Scientist: The target is methylated-DNA--protein-cysteine methyltransferase from Alteromonadales: MNKNEKIQYIARLIPSGKVATYGQVADLAGFPNGARMVGRALAAAPEGSQIPWHRIINSQGKISLPKDSNAYREQMERLRSEGVIITNGKIKMSEYCWHPDSATLILSIPF

The starting nanobody, numbered sequentially, is: QVQLQESGGGLVQPGGSLRLSCAASGTGVSFPWTGWYRQAPGKERELVASIFNGIFIYYAESVEGRFTISRDNVKNTLYLQMNSLKPEDTAMYYCRDRVSGSWGQGTQVTVSS

The two are predicted to dock like this:
Amino acid sequence: MNKNEKIQYIARLIPSGKVATYGQVADLAGFPNGARMVGRALAAAPEGSQIPWHRIINSQGKISLPKDSNAYREQMERLRSEGVIITNGKIKMSEYCWHPDSATLILSIPF
Amino acid sequence: QVQLQESGGGLVQPGGSLRLSCAASGTGVSFPWTGWYRQAPGKERELVASIFNGIFIYYAESVEGRFTISRDNVKNTLYLQMNSLKPEDTAMYYCRDRVSGSWGQGTQVTVSS
């Protein structure tokens, strides 16, 4: 798999009701310090990938979109429908951050 | 339901420019993940340019440096500025809201001398 495909693979694994940061997705995909690569990989995603883009948030535990945008409301609604509590644009990461077993996950990435 | 309407296609000579517009209306308009696709006769529809989260941009290799995707959040309009057009850019161009899955009707771009 190329870089985008590895990142997209990891992003698809984020469970409903959990969130991950851009940096965490990059790290799990094997690209430390690659948070910007995640945004580009999502932009490049093939049609029908069904990537749970709404479960990816910034390192401050916040939705990255402008708060006055329809896109912000869409991400917030999707997260809330999955049981994620969002207060003043912030998510309690101690409760909602995804904590996979990194070694197991990295070994499962298709070659 | 999101309704999408493309405009700005036409006939242009090689090396010319066109600007495509995609106006969005209806309920559920969000535009966090939108893109331009094209389909030439006898070929599969391909992603040309995409914008995610308003700032992360992808271009197909065949158009990078020549095409520019942008959006106007106030008007809910997606744009594709196409410069240095080549005959191989001839296709029906579609916009898509990748979140809702909605497609526009398409606008024809024909590049020929």

Colleague: Every structure and effect on binding here is computed rather than measured.

Scientist: Binder Ser30 grazes target Asn70, Ala71 and Glu74, while Ser50 hydrogen-bonds to target Ala43's backbone. Do Ser30→Thr and Ser50→Gln weaken binding?

Colleague: Yes, predicted binding is weaker, so the starting design remains our template. No reliable pose emerges; glutamine may overshoot serine's backbone partner.

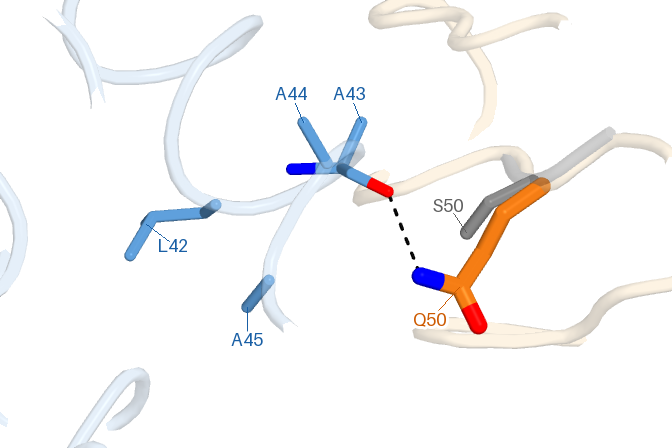
Ser50→Gln near target Leu42 to Ala45, with the old side chain gray, the new orange and target residues blue. Only one of the repeated predictions is pictured each time, with dashes for its possible hydrogen bonds; only those that persist from model to model count as bonds in the text.

Scientist: How do Ser30→Pro and Phe56→Val affect recognition? Phe56 rests against target Arg36 and Gly39.

Colleague: Predicted recognition suffers badly, and the placement is uncertain. Proline could constrain CDR1, or valine could be too short to cover the target helix.

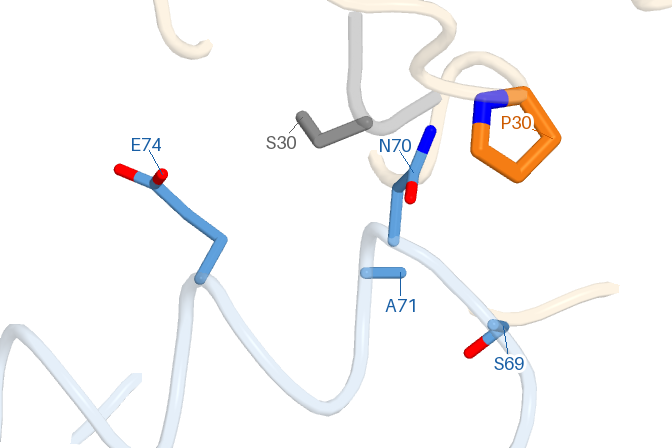
Ser30→Pro, overlaid on the template's pose, near target Asn70, Ala71 and Glu74.

Scientist: What happens with Ser50→Trp and Arg98→Asn? Both original residues hydrogen-bond to target Ala43's backbone, and Arg98 also to Ala45's.

Colleague: Modelled binding drops sharply, without a dependable pose. Tryptophan may crowd the site, and asparagine probably lacks arginine's reach.

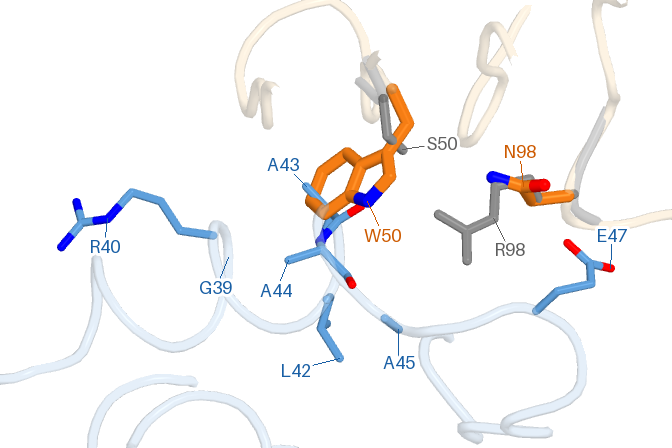
Ser50→Trp and Arg98→Asn, overlaid on the template's pose, near target Ala43, Ala45 and Glu47.

Scientist: Is the binder worse after Phe56→Tyr and Ser100→His? Phe56 lies on the target helix, while Ser100 has no consistent partner.

Colleague: No, it is predicted to bind better, and becomes the template. Tyr56 lies against target Gly39 and Arg40, and His100 hydrogen-bonds to target Glu74. That added bond plausibly helps, though the mutations aren't separated here.

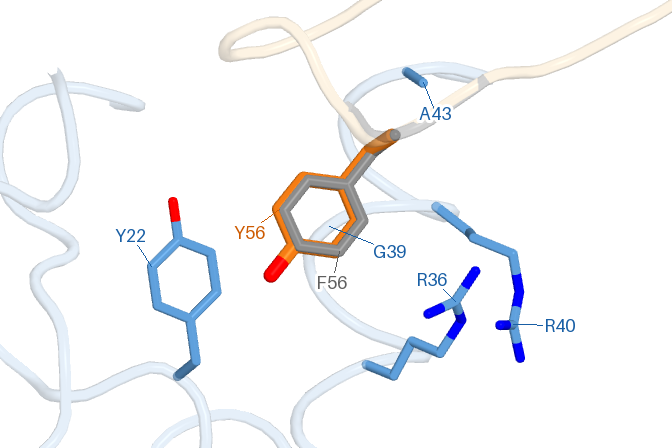
Phe56→Tyr beside target Arg36, Gly39 and Arg40.

Scientist: Does the Tyr58→Gly, Arg98→Lys variant bind less well? Tyr58 covers target Ala43 and Ala44; Arg98 bonds to the target backbone at Ala43, Ala45 and Pro46.

Colleague: Yes, far less well in the prediction, with no trustworthy pose. Glycine removes a packing surface, and lysine, though positive, probably cannot reproduce arginine's spread of hydrogen bonds.

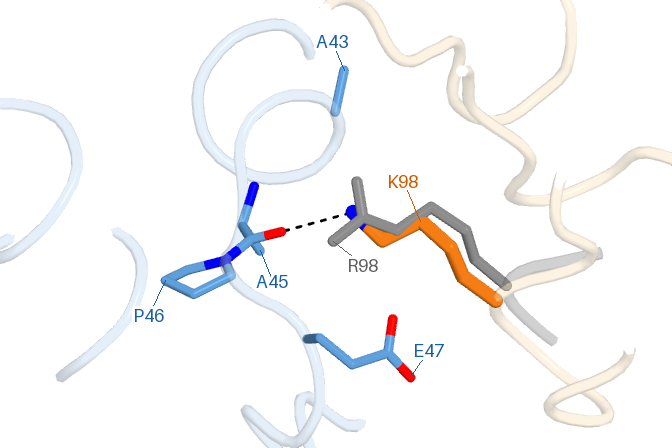
Arg98→Lys near target Ala43, Ala45 and Pro46.

Scientist: Might Asn53→Phe and Val99→Arg weaken it? Asn53 hydrogen-bonds to target Tyr22 and touches Leu65; Val99 meets target Trp53 and Glu74.

Colleague: Yes, expected binding is much weaker, and the pose is unresolved. Phenylalanine cannot make asparagine's hydrogen bond, and arginine may fit poorly against the target's tryptophan.

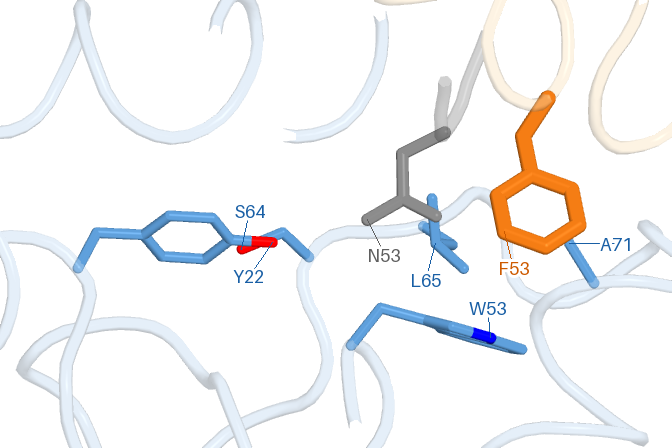
Asn53→Phe near target Tyr22 and Leu65.

Scientist: What do Pro32→Phe and Thr34→Val do to recognition? Pro32 sits against target Trp53 and Ala71, while Thr34 makes no lasting contact.

Colleague: Predicted recognition improves, and both enter the template. Phe32 keeps proline's partners and adds target Leu65, perhaps filling that hydrophobic patch better. Val34 still has no steady partner, but could contribute indirectly.

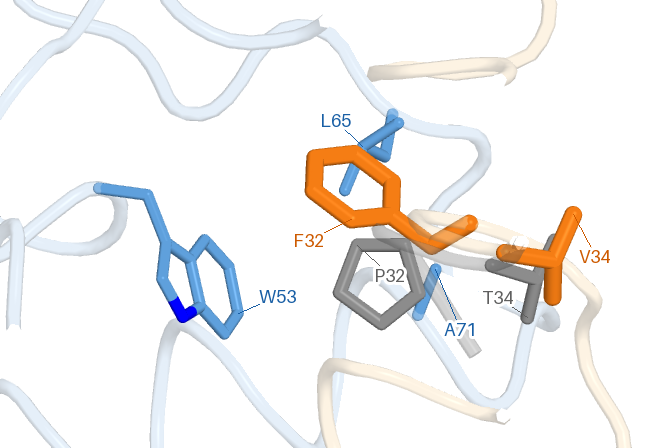
Pro32→Phe and Thr34→Val, with target Trp53, Leu65 and Ala71.

Scientist: Suppose I introduce Gly28→Leu and Ser30→Arg. Gly28 brushes target Asn70, and Ser30 now rests on Asn70 and Ala71.

Colleague: Computed binding decreases. Leu28 gains nothing, while Arg30 shifts to target Pro66 and Ser69. Losing glycine's flexibility may matter, but the contacts don't settle it.

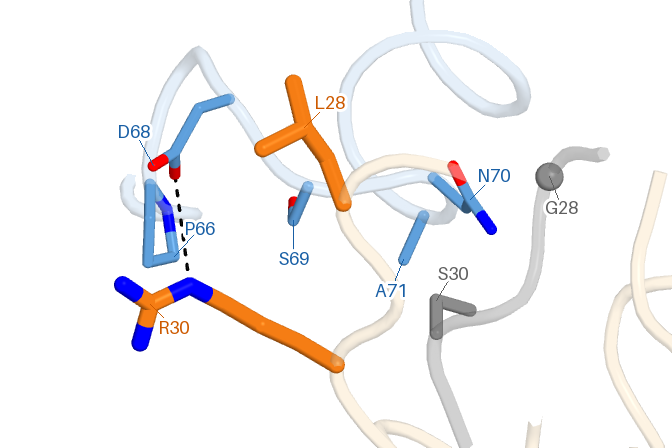
Gly28→Leu and Ser30→Arg near target Pro66, Ser69 and Asn70.

Scientist: Is it worse with Tyr56→Phe and Tyr58→Phe? Tyr56 covers target Gly39, and Tyr58 covers Ala43 and Ala44.

Colleague: No, predicted binding is about the same, so the template stays. Phe56 meets target Arg36, Gly39 and Arg40, and Phe58 keeps both alanines. The rings seem to matter more than their hydroxyls.

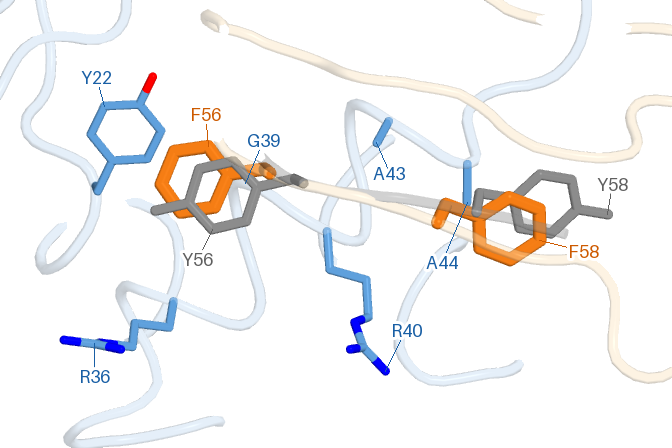
Tyr56→Phe and Tyr58→Phe along target Arg36, Gly39, Arg40, Ala43 and Ala44.

Scientist: Does the Phe32→Ala, Arg96→His variant bind less well? Phe32 spans target Trp53, Leu65 and Ala71, and Arg96 forms a salt bridge with target Glu47.

Colleague: No, about as well in the model, and the template is unchanged. Ala32 retains target Trp53 and Ala71, while binder Asn53 picks up Leu65. His96 only skims target Glu47, and binder Tyr37 loses its bond there. Apparently neither the large ring nor that salt bridge is indispensable.

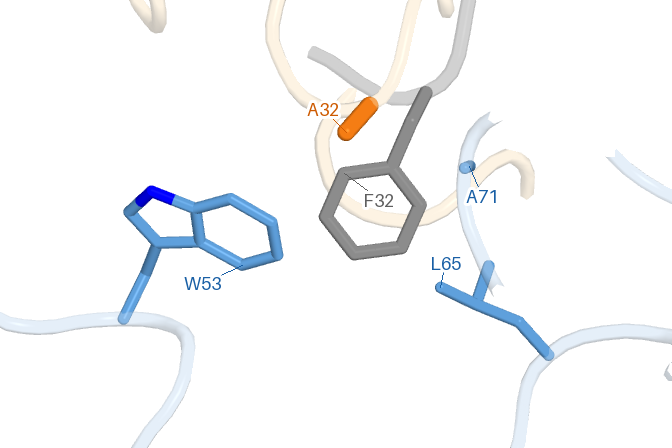
Phe32→Ala beside target Trp53, Leu65 and Ala71.

Scientist: Would Gly28→Thr and Arg96→Tyr weaken binding? They alter the light touch on target Asn70 and the bridge to Glu47.

Colleague: Yes, it is predicted to be weaker. Thr28 takes over binder Val29's backbone bond to target Asn70. Tyr96 leans on target Glu47 without a salt bridge, and binder Tyr37's bond disappears. The histidine variant tolerated similar losses, so they don't fully explain this.

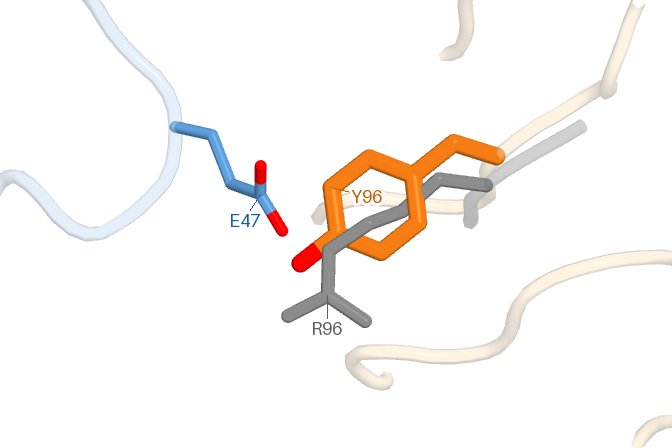
Arg96→Tyr beside target Glu47.

Scientist: How does recognition respond to Gly28→Glu, beside target Asn70, and Tyr56→Leu, over target Gly39?

Colleague: It suffers greatly in the prediction, leaving no credible pose. As with valine, I suspect leucine cannot replace a flat ring over the target's glycine, although Glu28 may share the blame.

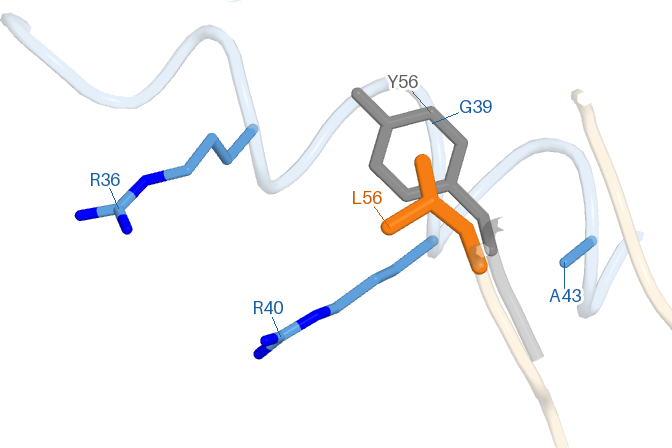
Tyr56→Leu near target Arg36, Gly39 and Arg40.

Scientist: What happens with Asn53→Pro and Arg96→Ser? Asn53 now only grazes target Tyr22 and Leu65, while Arg96 pairs with Glu47.

Colleague: Expected binding falls steeply. Pro53 touches target Leu65, Ser96 hardly reaches Glu47, and binder Ser30 and Trp33 lose packing on target Ala71 and Ala45, respectively. Proline may distort CDR2, compounding the lost charge pair.

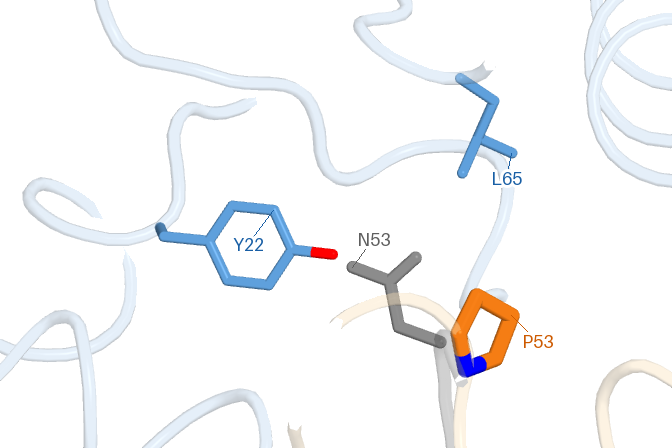
Asn53→Pro near target Tyr22 and Leu65.

Scientist: Is the binder worse after Ser30→His and Gly101→Asn? Ser30 contacts target Asn70 and Ala71; Gly101 has no regular partner.

Colleague: No, modelled binding is better, making this the template. His30 lies against target Pro66 and Ser69 and bonds through its backbone to Asn70. Binder Gly28 and Trp33 gain bonds to the target backbone, though some other contacts go. Asn101 finds no steady partner, so a reseated CDR1 is a plausible cause.

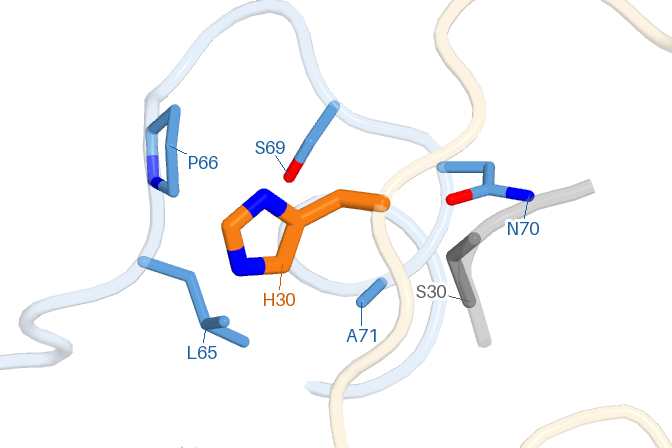
Ser30→His near target Pro66, Ser69 and Asn70.

Scientist: Does the His30→Asn, Trp33→Tyr variant bind less well? Besides His30's contacts, it affects Trp33's packing on target Leu42, Ala45 and Trp53 and its bond to Leu42's backbone.

Colleague: Yes, predicted binding is poorer. Asn30 makes only glancing contacts, and Tyr33 keeps the bond but loses target Ala45. Binder Tyr37 and Arg98 also lose their links to target Glu47. The smaller side chains may seat the binder less snugly.

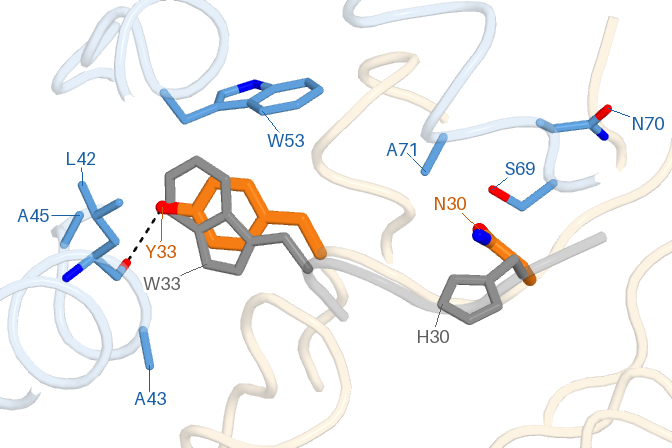
His30→Asn and Trp33→Tyr near target Leu42, Ala45, Trp53 and Asn70.

Scientist: Might Phe31→Gly and Ser50→Met weaken it? Phe31 has no stable target contact, and Ser50 bonds to target Ala43's backbone.

Colleague: Predicted binding is stronger, in fact, and both join the template. Met50 packs against target Ala43, perhaps suiting it better than polar glutamine or bulky tryptophan. Gly31 has no steady contact but may loosen CDR1, as binder His30 moves onto target Asn70 and Ala71. Either mutation could be responsible.

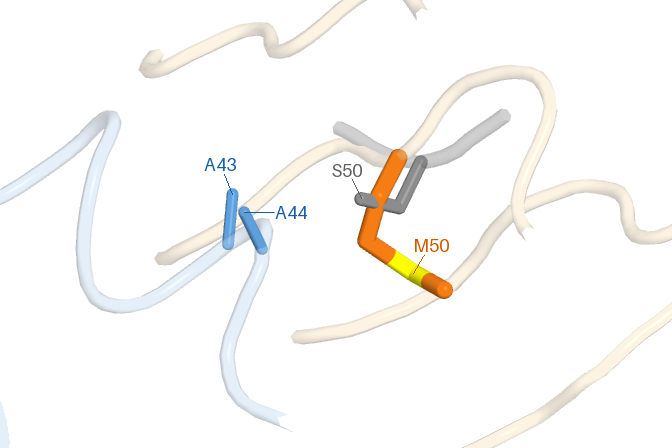
Ser50→Met beside target Ala43 and Ala44.

Scientist: How do Phe32→Leu and Tyr58→Gln affect recognition? Phe32 covers target Trp53, Leu65 and Ala71, while Tyr58 now rests on Arg40 and Ala44.

Colleague: Computed recognition suffers severely. Leu32 keeps the same partners, and Gln58 touches target Ala43 and Ala44. Binder His30 loses a bond to target Glu74, and Trp33 loses its hold on target Ala43 and Ile51. Since even alanine was tolerated at 32, the missing ring at 58 is the likelier cause.

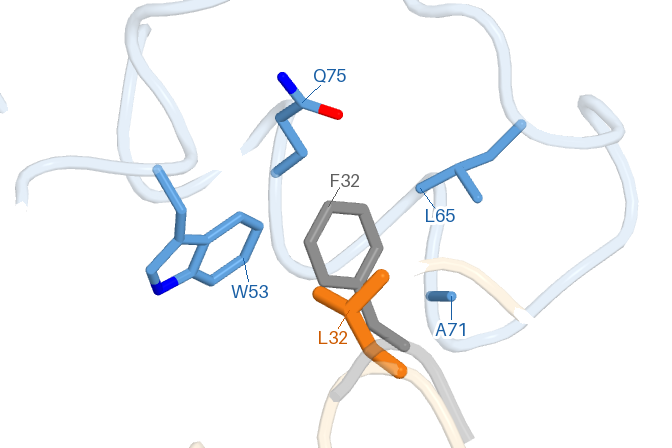
Phe32→Leu beside target Trp53, Leu65 and Ala71.

Scientist: Which design is best overall, and what does this target want?

Colleague: The template carrying Ser30→His, Phe31→Gly, Pro32→Phe, Thr34→Val, Ser50→Met, Phe56→Tyr, Ser100→His and Gly101→Asn has a confidently modelled interface and is predicted to bind far better than the start: QVQLQESGGGLVQPGGSLRLSCAASGTGVHGFWVGWYRQAPGKERELVAMIFNGIYIYYAESVEGRFTISRDNVKNTLYLQMNSLKPEDTAMYYCRDRVHNSWGQGTQVTVSS

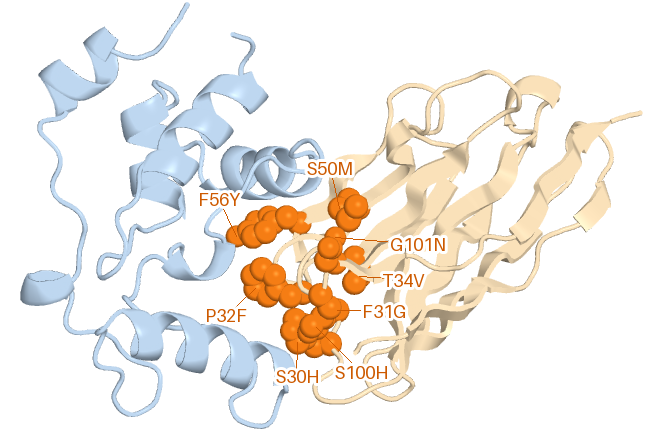
The final complex, with the target pale blue, the binder pale orange and mutated side chains as orange spheres.

Colleague: The predictions favor aromatic rings at binder positions 56 and 58, either tyrosine or phenylalanine, along the target helix from Arg36 to Ala44, with Met50 against its Ala43. They favor nonpolar packing around target Trp53 from binder Trp33, Phe52, Val99 and position 32, where size seems negotiable.

Polar groups surround that core. Binder Arg98 bonds to the target backbone and pairs with Glu47, while Arg96 is more replaceable. Binder Asn53 bonds to target Tyr22, and His30 and His100 to target Glu74.

Because the mutations come in pairs, the cautions are tentative. The predictions favor avoiding nonaromatic residues at binder 56 and 58, replacements for Gly28, Trp33, Asn53 or Arg98, glutamine or tryptophan at 50, arginine at 99, and proline at 30.